# Designing a minibinder against a DJ-1/PfpI family protein

The binder covers a largely nonpolar patch of helix and strand, bordered by charged and polar residues, on a DJ-1/PfpI family protein from Mammaliicoccus sciuri. All structures and binding effects here are computed, with none tested experimentally.

Target sequence: MKKALIVLTEAYADWEVSYVAAELAMSHGFEIDTVSLGESTVTSIGQLKTIVDYTIDDIKEPYDALIIIGGNNWSQIENEQLVQLIKTSLDNNIVVGAICAAVDFFARNGLLTGYKHTGNDLNQWTTEEKYKAYTNALDFMNEDSVVDKNLVTANGSSA

Starting binder: RKEELRRVLEMVDEYEEENGDDDDEEIREFLRERLLFPLDNLGDDDIPVQLVFVFLIIFAIIRNN

Folding the sequences together gives this model.
Amino acid sequence: MKKALIVLTEAYADWEVSYVAAELAMSHGFEIDTVSLGESTVTSIGQLKTIVDYTIDDIKEPYDALIIIGGNNWSQIENEQLVQLIKTSLDNNIVVGAICAAVDFFARNGLLTGYKHTGNDLNQWTTEEKYKAYTNALDFMNEDSVVDKNLVTANGSSA
Amino acid sequence: RKEELRRVLEMVDEYEEENGDDDDEEIREFLRERLLFPLDNLGDDDIPVQLVFVFLIIFAIIRNN
Repeated sequence: MKKALIVLTEAYADWEVSYVAAELAMSHGFEIDTVSLGESTVTSIGQLKTIVDYTIDDIKEPYDALIIIGGNNWSQIENEQLVQLIKTSLDNNIVVGAICAAVDFFARNGLLTGYKHTGNDLNQWTTEEKYKAYTNALDFMNEDSVVDKNLVTANGSSA
Repeated sequence: RKEELRRVLEMVDEYEEENGDDDDEEIREFLRERLLFPLDNLGDDDIPVQLVFVFLIIFAIIRNN
């Protein structure tokens, strides 16, 4: 049985977590725990309220995947504990996924270095000062989703 | 996006050829089954990126076995 941690922030994207959680659960091979950055409850863009299983401070069990869901509040989020959780997960060969605005957080915190990836707006990352830690634009792939080693990234494009 | 799903299927098949059956066979068969419908029945524009994203995550977890 694998463990997947799904990180949800205020204003998380309903359509992103719904695919991820549903497919993992339907496999019967994953236990899913939801994680917030501190709140006991987070509210989606669609105004659904999720009571999380853990806050980021409370993660005590091993996990096989760390999945960071996008949303409308990522531009406001500065969280060194999350940065360190992602770094540690990547360094320990845990599968890390980031989608939509969550990838912006990776870019501005230098977490994409050494990984091929995609995202919403390469030009923003290469021109705005808050993304000065983003140094590997040559690794940006022109695909909607990219897997490289243990990192999976996807943009927020819709069909 | 169909090309991305085809790559996932190819990667799963290559992994199985190189490694045979393992503890994750049930998850691998699930992934293979889930790939069939969109590959056989959907146009490229009808496949959500979120679906490709989770299938890539599942594959990466299996590969890390």

The 65-residue binder lays its third helix across the patch, with the other two helices reaching the edges. Each variant is compared with the working design, the best so far. Mutations always refer to the binder.

## 1. R7H+F30W

Binder R7, in helix 1, forms a salt bridge with target E143, while binder F30, in helix 2, rests on target M26 and S27. Put simply, predicted binding stays about the same, and neither mutation is kept.

H7 loses the bridge, while W30 adds target E23 and a hydrogen bond to the M26 backbone. The effects may cancel, or both may be small.

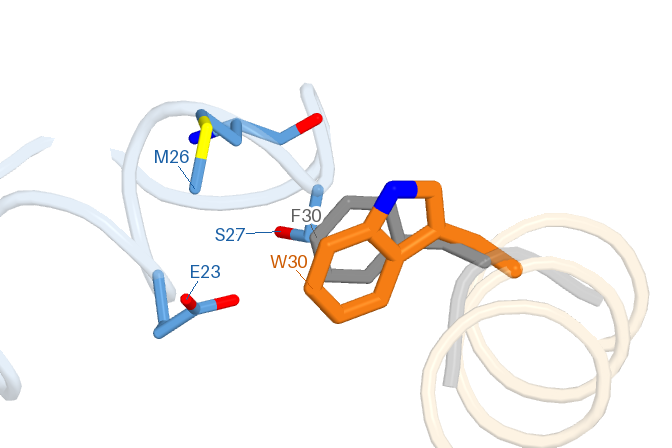
F30W beside target E23, M26 and S27, with the old side chain gray, the new one orange and target residues blue. In every panel, a dashed line is a polar contact in that particular model; the text follows the consensus of the predictions, so the two can differ.

## 2. P48Q+F53M

Loop residue P48 touches target Y19. F53, in helix 3, fills a pocket lined by target V20, I67, G97, A98, I99, V152 and A154. Honestly, this looks like a large step backward in modeled binding.

Q48 still touches Y19, but M53 retains only I99 and A154. Flexible methionine probably fills the pocket less well than a ring, though losing proline's rigidity could also matter.

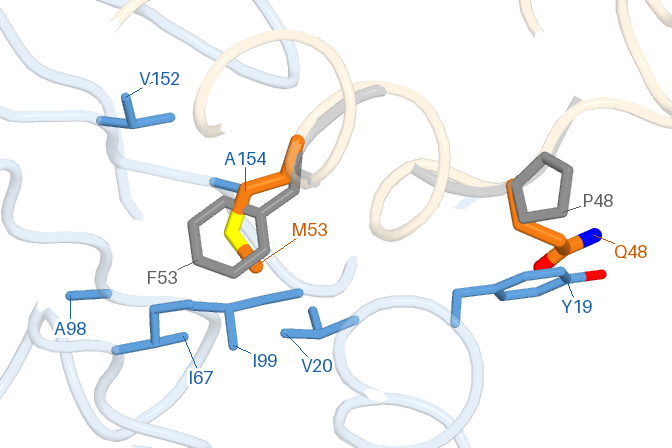
P48Q+F53M with target Y19, V20, I67, A98, I99, V152 and A154.

## 3. F30W+Q50N

Binder F30 lies against target M26 and S27; Q50, in helix 3, contacts target W15, E16, Y19 and I99. The predicted outcome is a loss of affinity.

W30 again reaches E23. N50 keeps Y19 and hydrogen-bonds to the W15 backbone but loses E16 and I99, suggesting that asparagine is too short here.

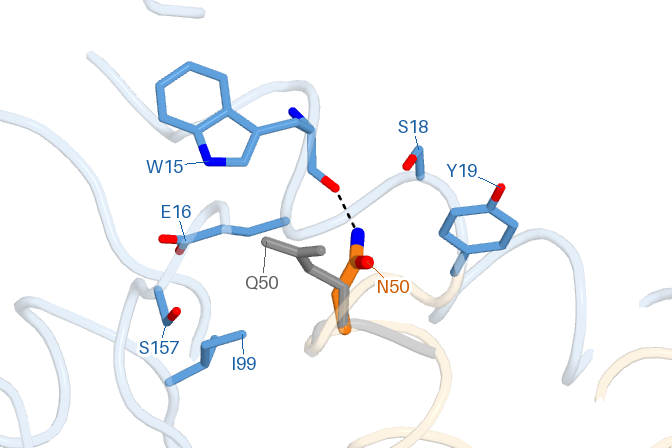
Q50N with target W15, E16, Y19 and I99.

## 4. M11L+V52S

M11, in helix 1, has no lasting target contact, and V52, in helix 3, grazes target S145. In short, the binder is predicted to stick much as before, and the pair is dropped.

Both replacements stay similarly peripheral. Binder R7 loses its bridge to target E143, hinting that this bridge is dispensable.

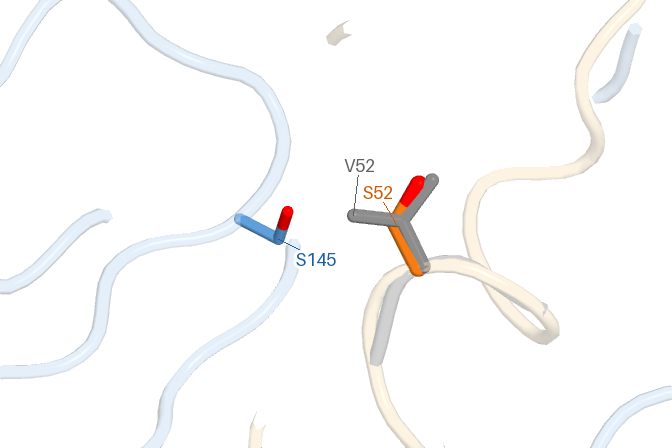
V52S beside target S145.

## 5. R1K+L56Q

Terminal R1 forms a salt bridge with target D144 and a hydrogen bond to S157. L56, in helix 3, lies against target S145, V147 and V152. This mutant looks like an improvement in predicted binding and becomes the working design.

K1 merely rests on D144. Q56 keeps leucine's contacts and adds hydrogen bonds to the S145 side chain and the backbones of S145 and V146. Satisfying this strand's polar groups plausibly explains the gain, although neither mutation is tested alone.

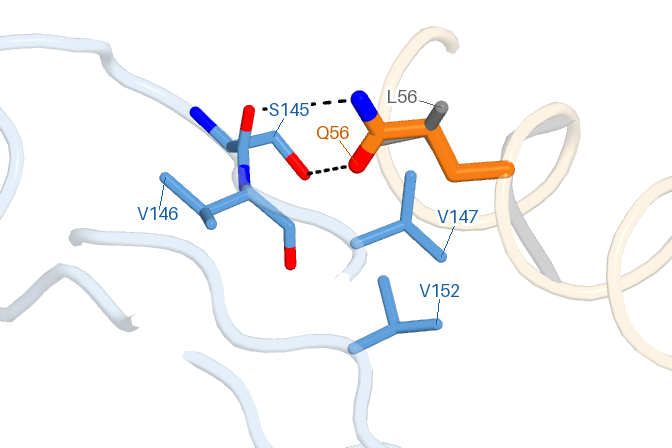
L56Q with target S145, V146, V147 and V152.

## 6. F53Y+A60Y

F53 occupies the nonpolar pocket, and A60, further along helix 3, touches target V95. The prediction is a large loss of affinity.

No reliable bound arrangement emerges. A hydroxyl may be poorly accommodated in the pocket, or a ring may not fit where alanine sat.

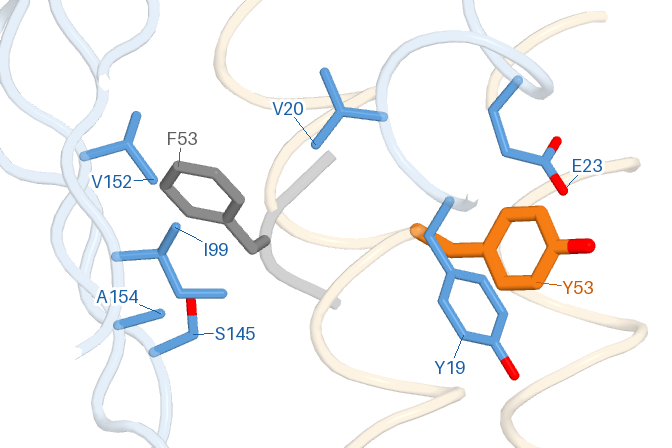
F53Y, overlaid on the earlier design's pose, near target V20, I99, V152 and A154.

## 7. A60G+R63L

A60 contacts target V95, while R63, near the end of helix 3, hydrogen-bonds to the backbone of target K149. Put simply, the binder is expected to stick less tightly.

G60 only brushes V95, L63 has no stable partner, and helix 1 loses contacts with target E143 and D144. Glycine removes packing and may loosen the helix, but its share of the loss is unknown.

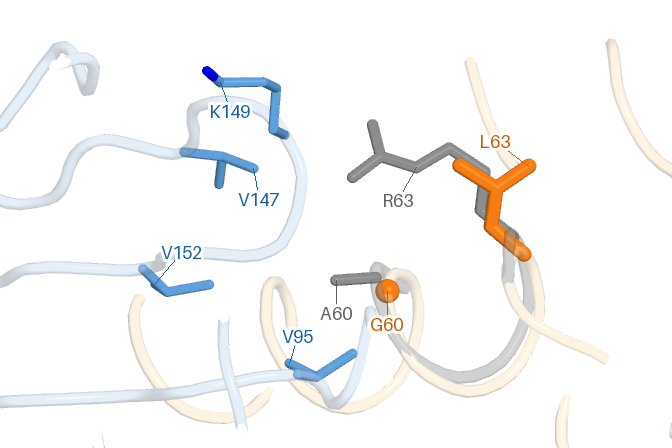
A60G+R63L with target V95, V147, K149 and V152.

## 8. F53Y+I57R

F53 sits in the pocket, with I57 one turn away against target I67 and V152. Honestly, modeled binding takes a large step backward.

Again the model cannot place the binder confidently. Burying arginine among nonpolar residues is probably costly, and F53Y, shared with variant 6, is also suspect.

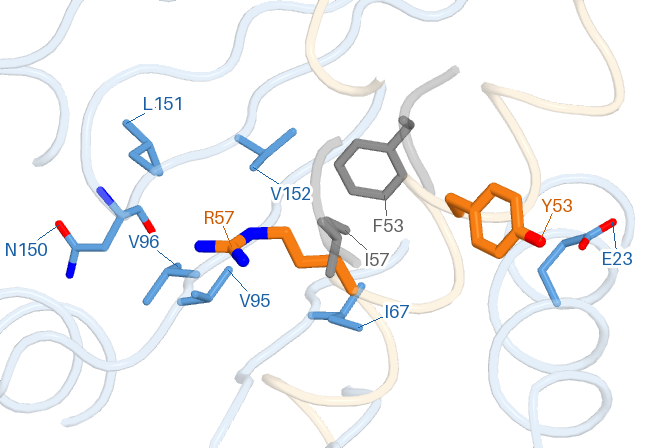
F53Y+I57R, overlaid on the earlier design's pose, near target E23, I67, V95 and V152.

## 9. R34Y+V52T

R34, in helix 2, forms a salt bridge with target E23, and V52 now rests on target S145. Predicted affinity falls sharply.

Y34 contacts target M26 instead of E23, T52 keeps S145, and binder Q50 loses target I99. Since serine was tolerated at 52, the missing charge pair is the likelier cause.

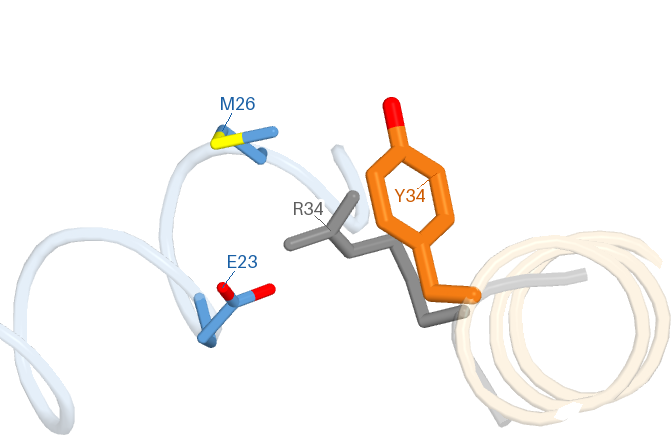
R34Y with target E23 and M26.

## 10. F55W+A60P

In helix 3, F55 lies against target E23 and A60 against V95. In plain terms, the binder is predicted to hold far less tightly.

W55 gains a hydrogen bond to E23, but P60 loses V95, and binder Q56 loses its backbone bond to target S145. Proline cannot donate a helical hydrogen bond, so it may distort this helix.

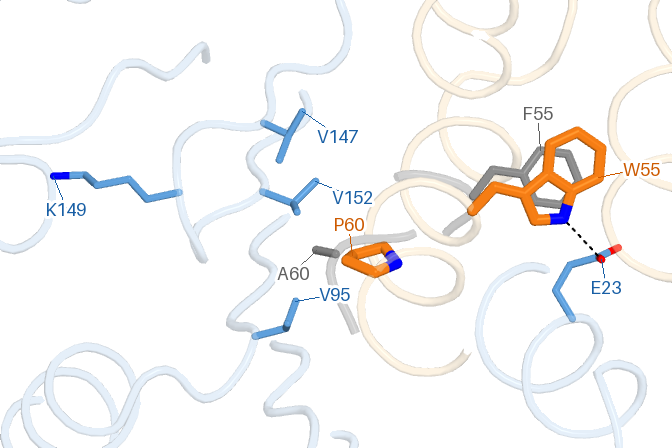
F55W+A60P with target E23, V95, V147, K149 and V152.

## 11. R7M+L51V

R7 pairs with target E143; L51, in helix 3, spans target Y19 and E23. This looks like a step backward for predicted binding.

M7 has no steady partner, V51 keeps only Y19, and binder Q50 and V54 lose target I99 and L24, respectively. Earlier variants tolerated losing the R7 bridge, so valine's shorter reach is the stronger suspect.

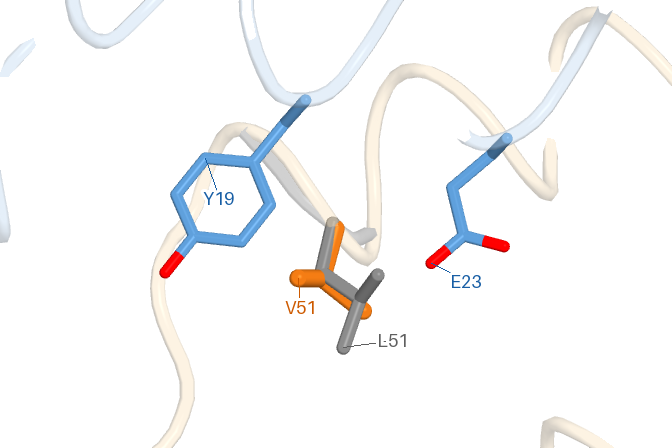
L51V with target Y19 and E23.

## 12. F30W+I61V

Binder F30 touches target M26 and S27, while I61, in helix 3, contacts target K2, F30, A65 and V95. The predicted outcome is a gain of affinity, making this the working design.

W30 adds E23 and donates a hydrogen bond to the M26 backbone, which phenylalanine cannot do. V61 trades A65 for target D64. Both may contribute, but F30W brought no net gain with its earlier partners, so credit stays with the pair.

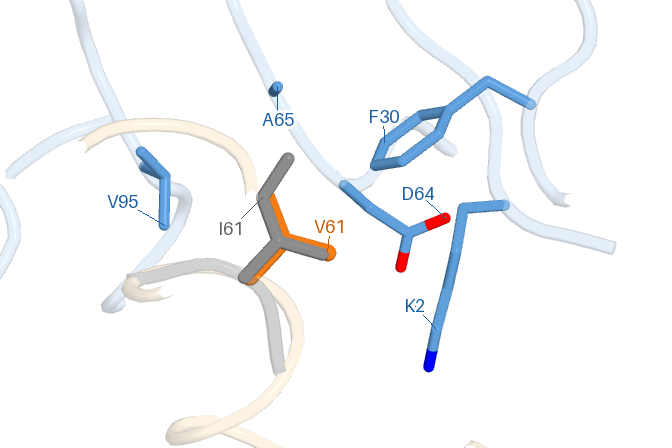
I61V with target K2, F30, D64, A65 and V95.

## 13. K1Y+I47V

K1 rests on target D144, and loop residue I47 has no persistent target contact. Put simply, the binder is expected to stick far less tightly.

Y1 keeps D144 and adds a hydrogen bond to it, while V47 remains out of contact. The contacts do not explain this loss, though removing a positive charge near an acidic loop may contribute.

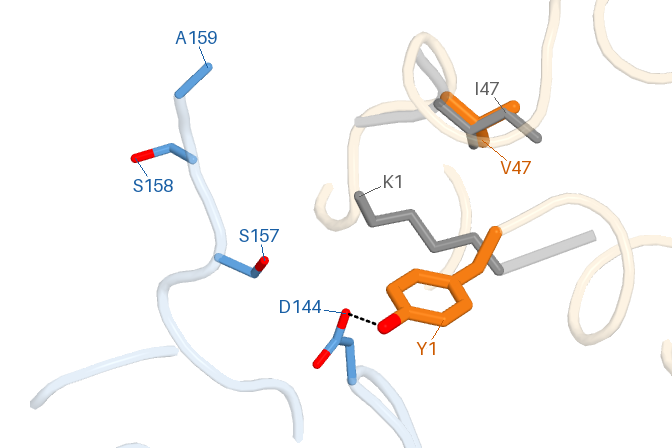
K1Y+I47V near target D144, S157, S158 and A159.

## 14. I27V+R63Y

I27, in helix 2, sits against target G29, and R63 bonds to the target K149 backbone. Honestly, modeled binding takes a step backward.

V27 only skims target S27 and G29, and Y63 finds no steady contact. Reduced packing from the shorter valine is one possible cause.

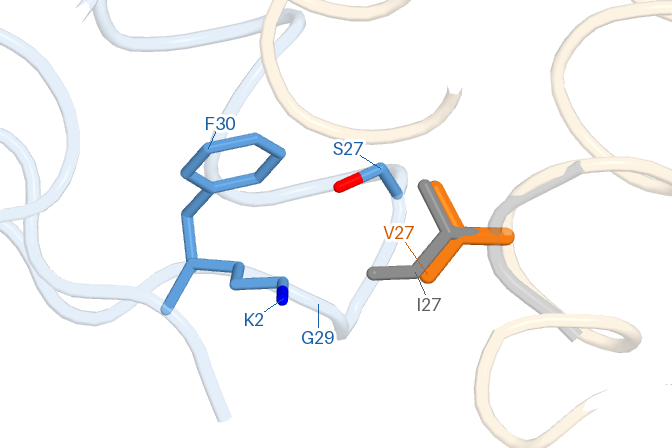
I27V with target K2, S27, G29 and F30.

## 15. K1M+Q56K

K1 touches target D144; Q56 hydrogen-bonds to target S145 and V146 and packs against S145, V147 and V152. The prediction is a loss of affinity.

M1 keeps D144 but has no charge. K56 still bonds to S145, yet loses V146 and V152. Glutamine's amide, which both donates and accepts hydrogen bonds, probably suits this strand better.

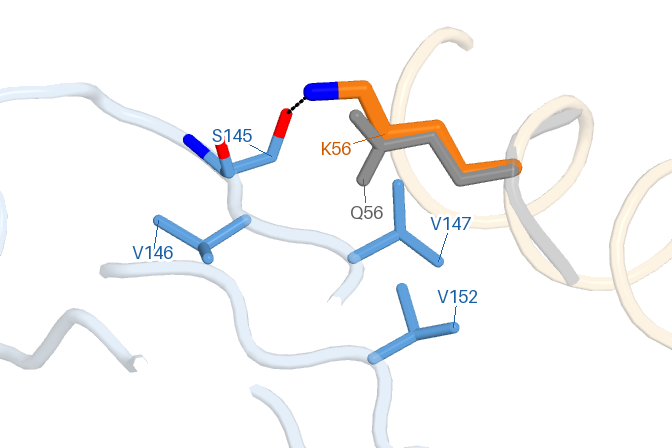
Q56K with target S145, V146, V147 and V152.

## 16. D45E+R63A

Loop residue D45 grazes target A159, and R63 bonds to the target K149 backbone. In short, predicted binding is about unchanged, and the working design stands.

Neither replacement holds a target contact. The K149 bond therefore seems dispensable, pointing toward A60G and I27V in variants 7 and 14, although bulkier residues at 63 could carry their own costs.

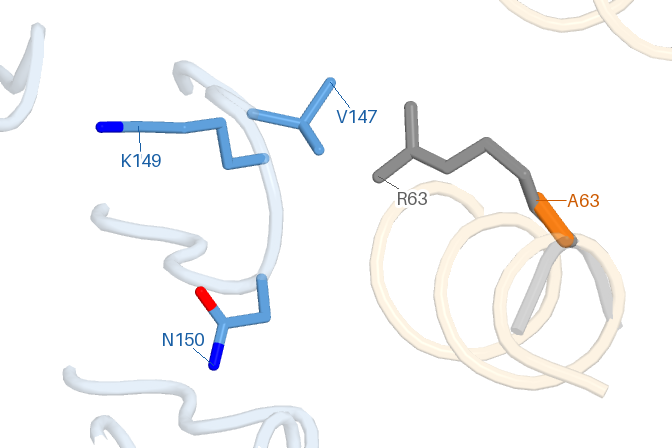
R63A near target V147, K149 and N150.

## The final design

The best design is variant 12, carrying R1K+F30W+L56Q+I61V. It is predicted to bind far better than the start, with a confidently modeled interface.

Final binder: KKEELRRVLEMVDEYEEENGDDDDEEIREWLRERLLFPLDNLGDDDIPVQLVFVFQIIFAVIRNN

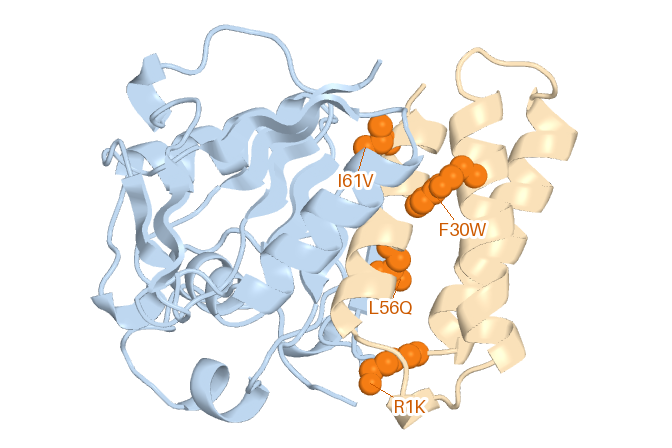
The final complex, with the target pale blue, the binder pale orange and side chains that differ from the start as orange spheres.

## What this target wants

The predictions favor a nonpolar core on helix 3: phenylalanine at binder position 53, isoleucine at 57, leucine at 51 and a small, helix-friendly alanine at 60. Binder V54 and I58 extend this core over target L24, but were never varied.

Around it, they favor glutamine at 56 for the target's S145 strand, glutamine at 50 for reach, arginine at 34 opposite target E23, isoleucine at 27 and probably a positive residue at 1. Tryptophan at 30 is favored together with valine at 61. The bonds made by binder R7 and R63 appear less important.

Avoid polar or charged groups in the pocket, shorter side chains at 27, 50 and 51, and glycine, proline or a bulky ring at 60. Because all mutations came in pairs, these preferences remain inferences, and an added hydrogen bond does not guarantee better predicted binding.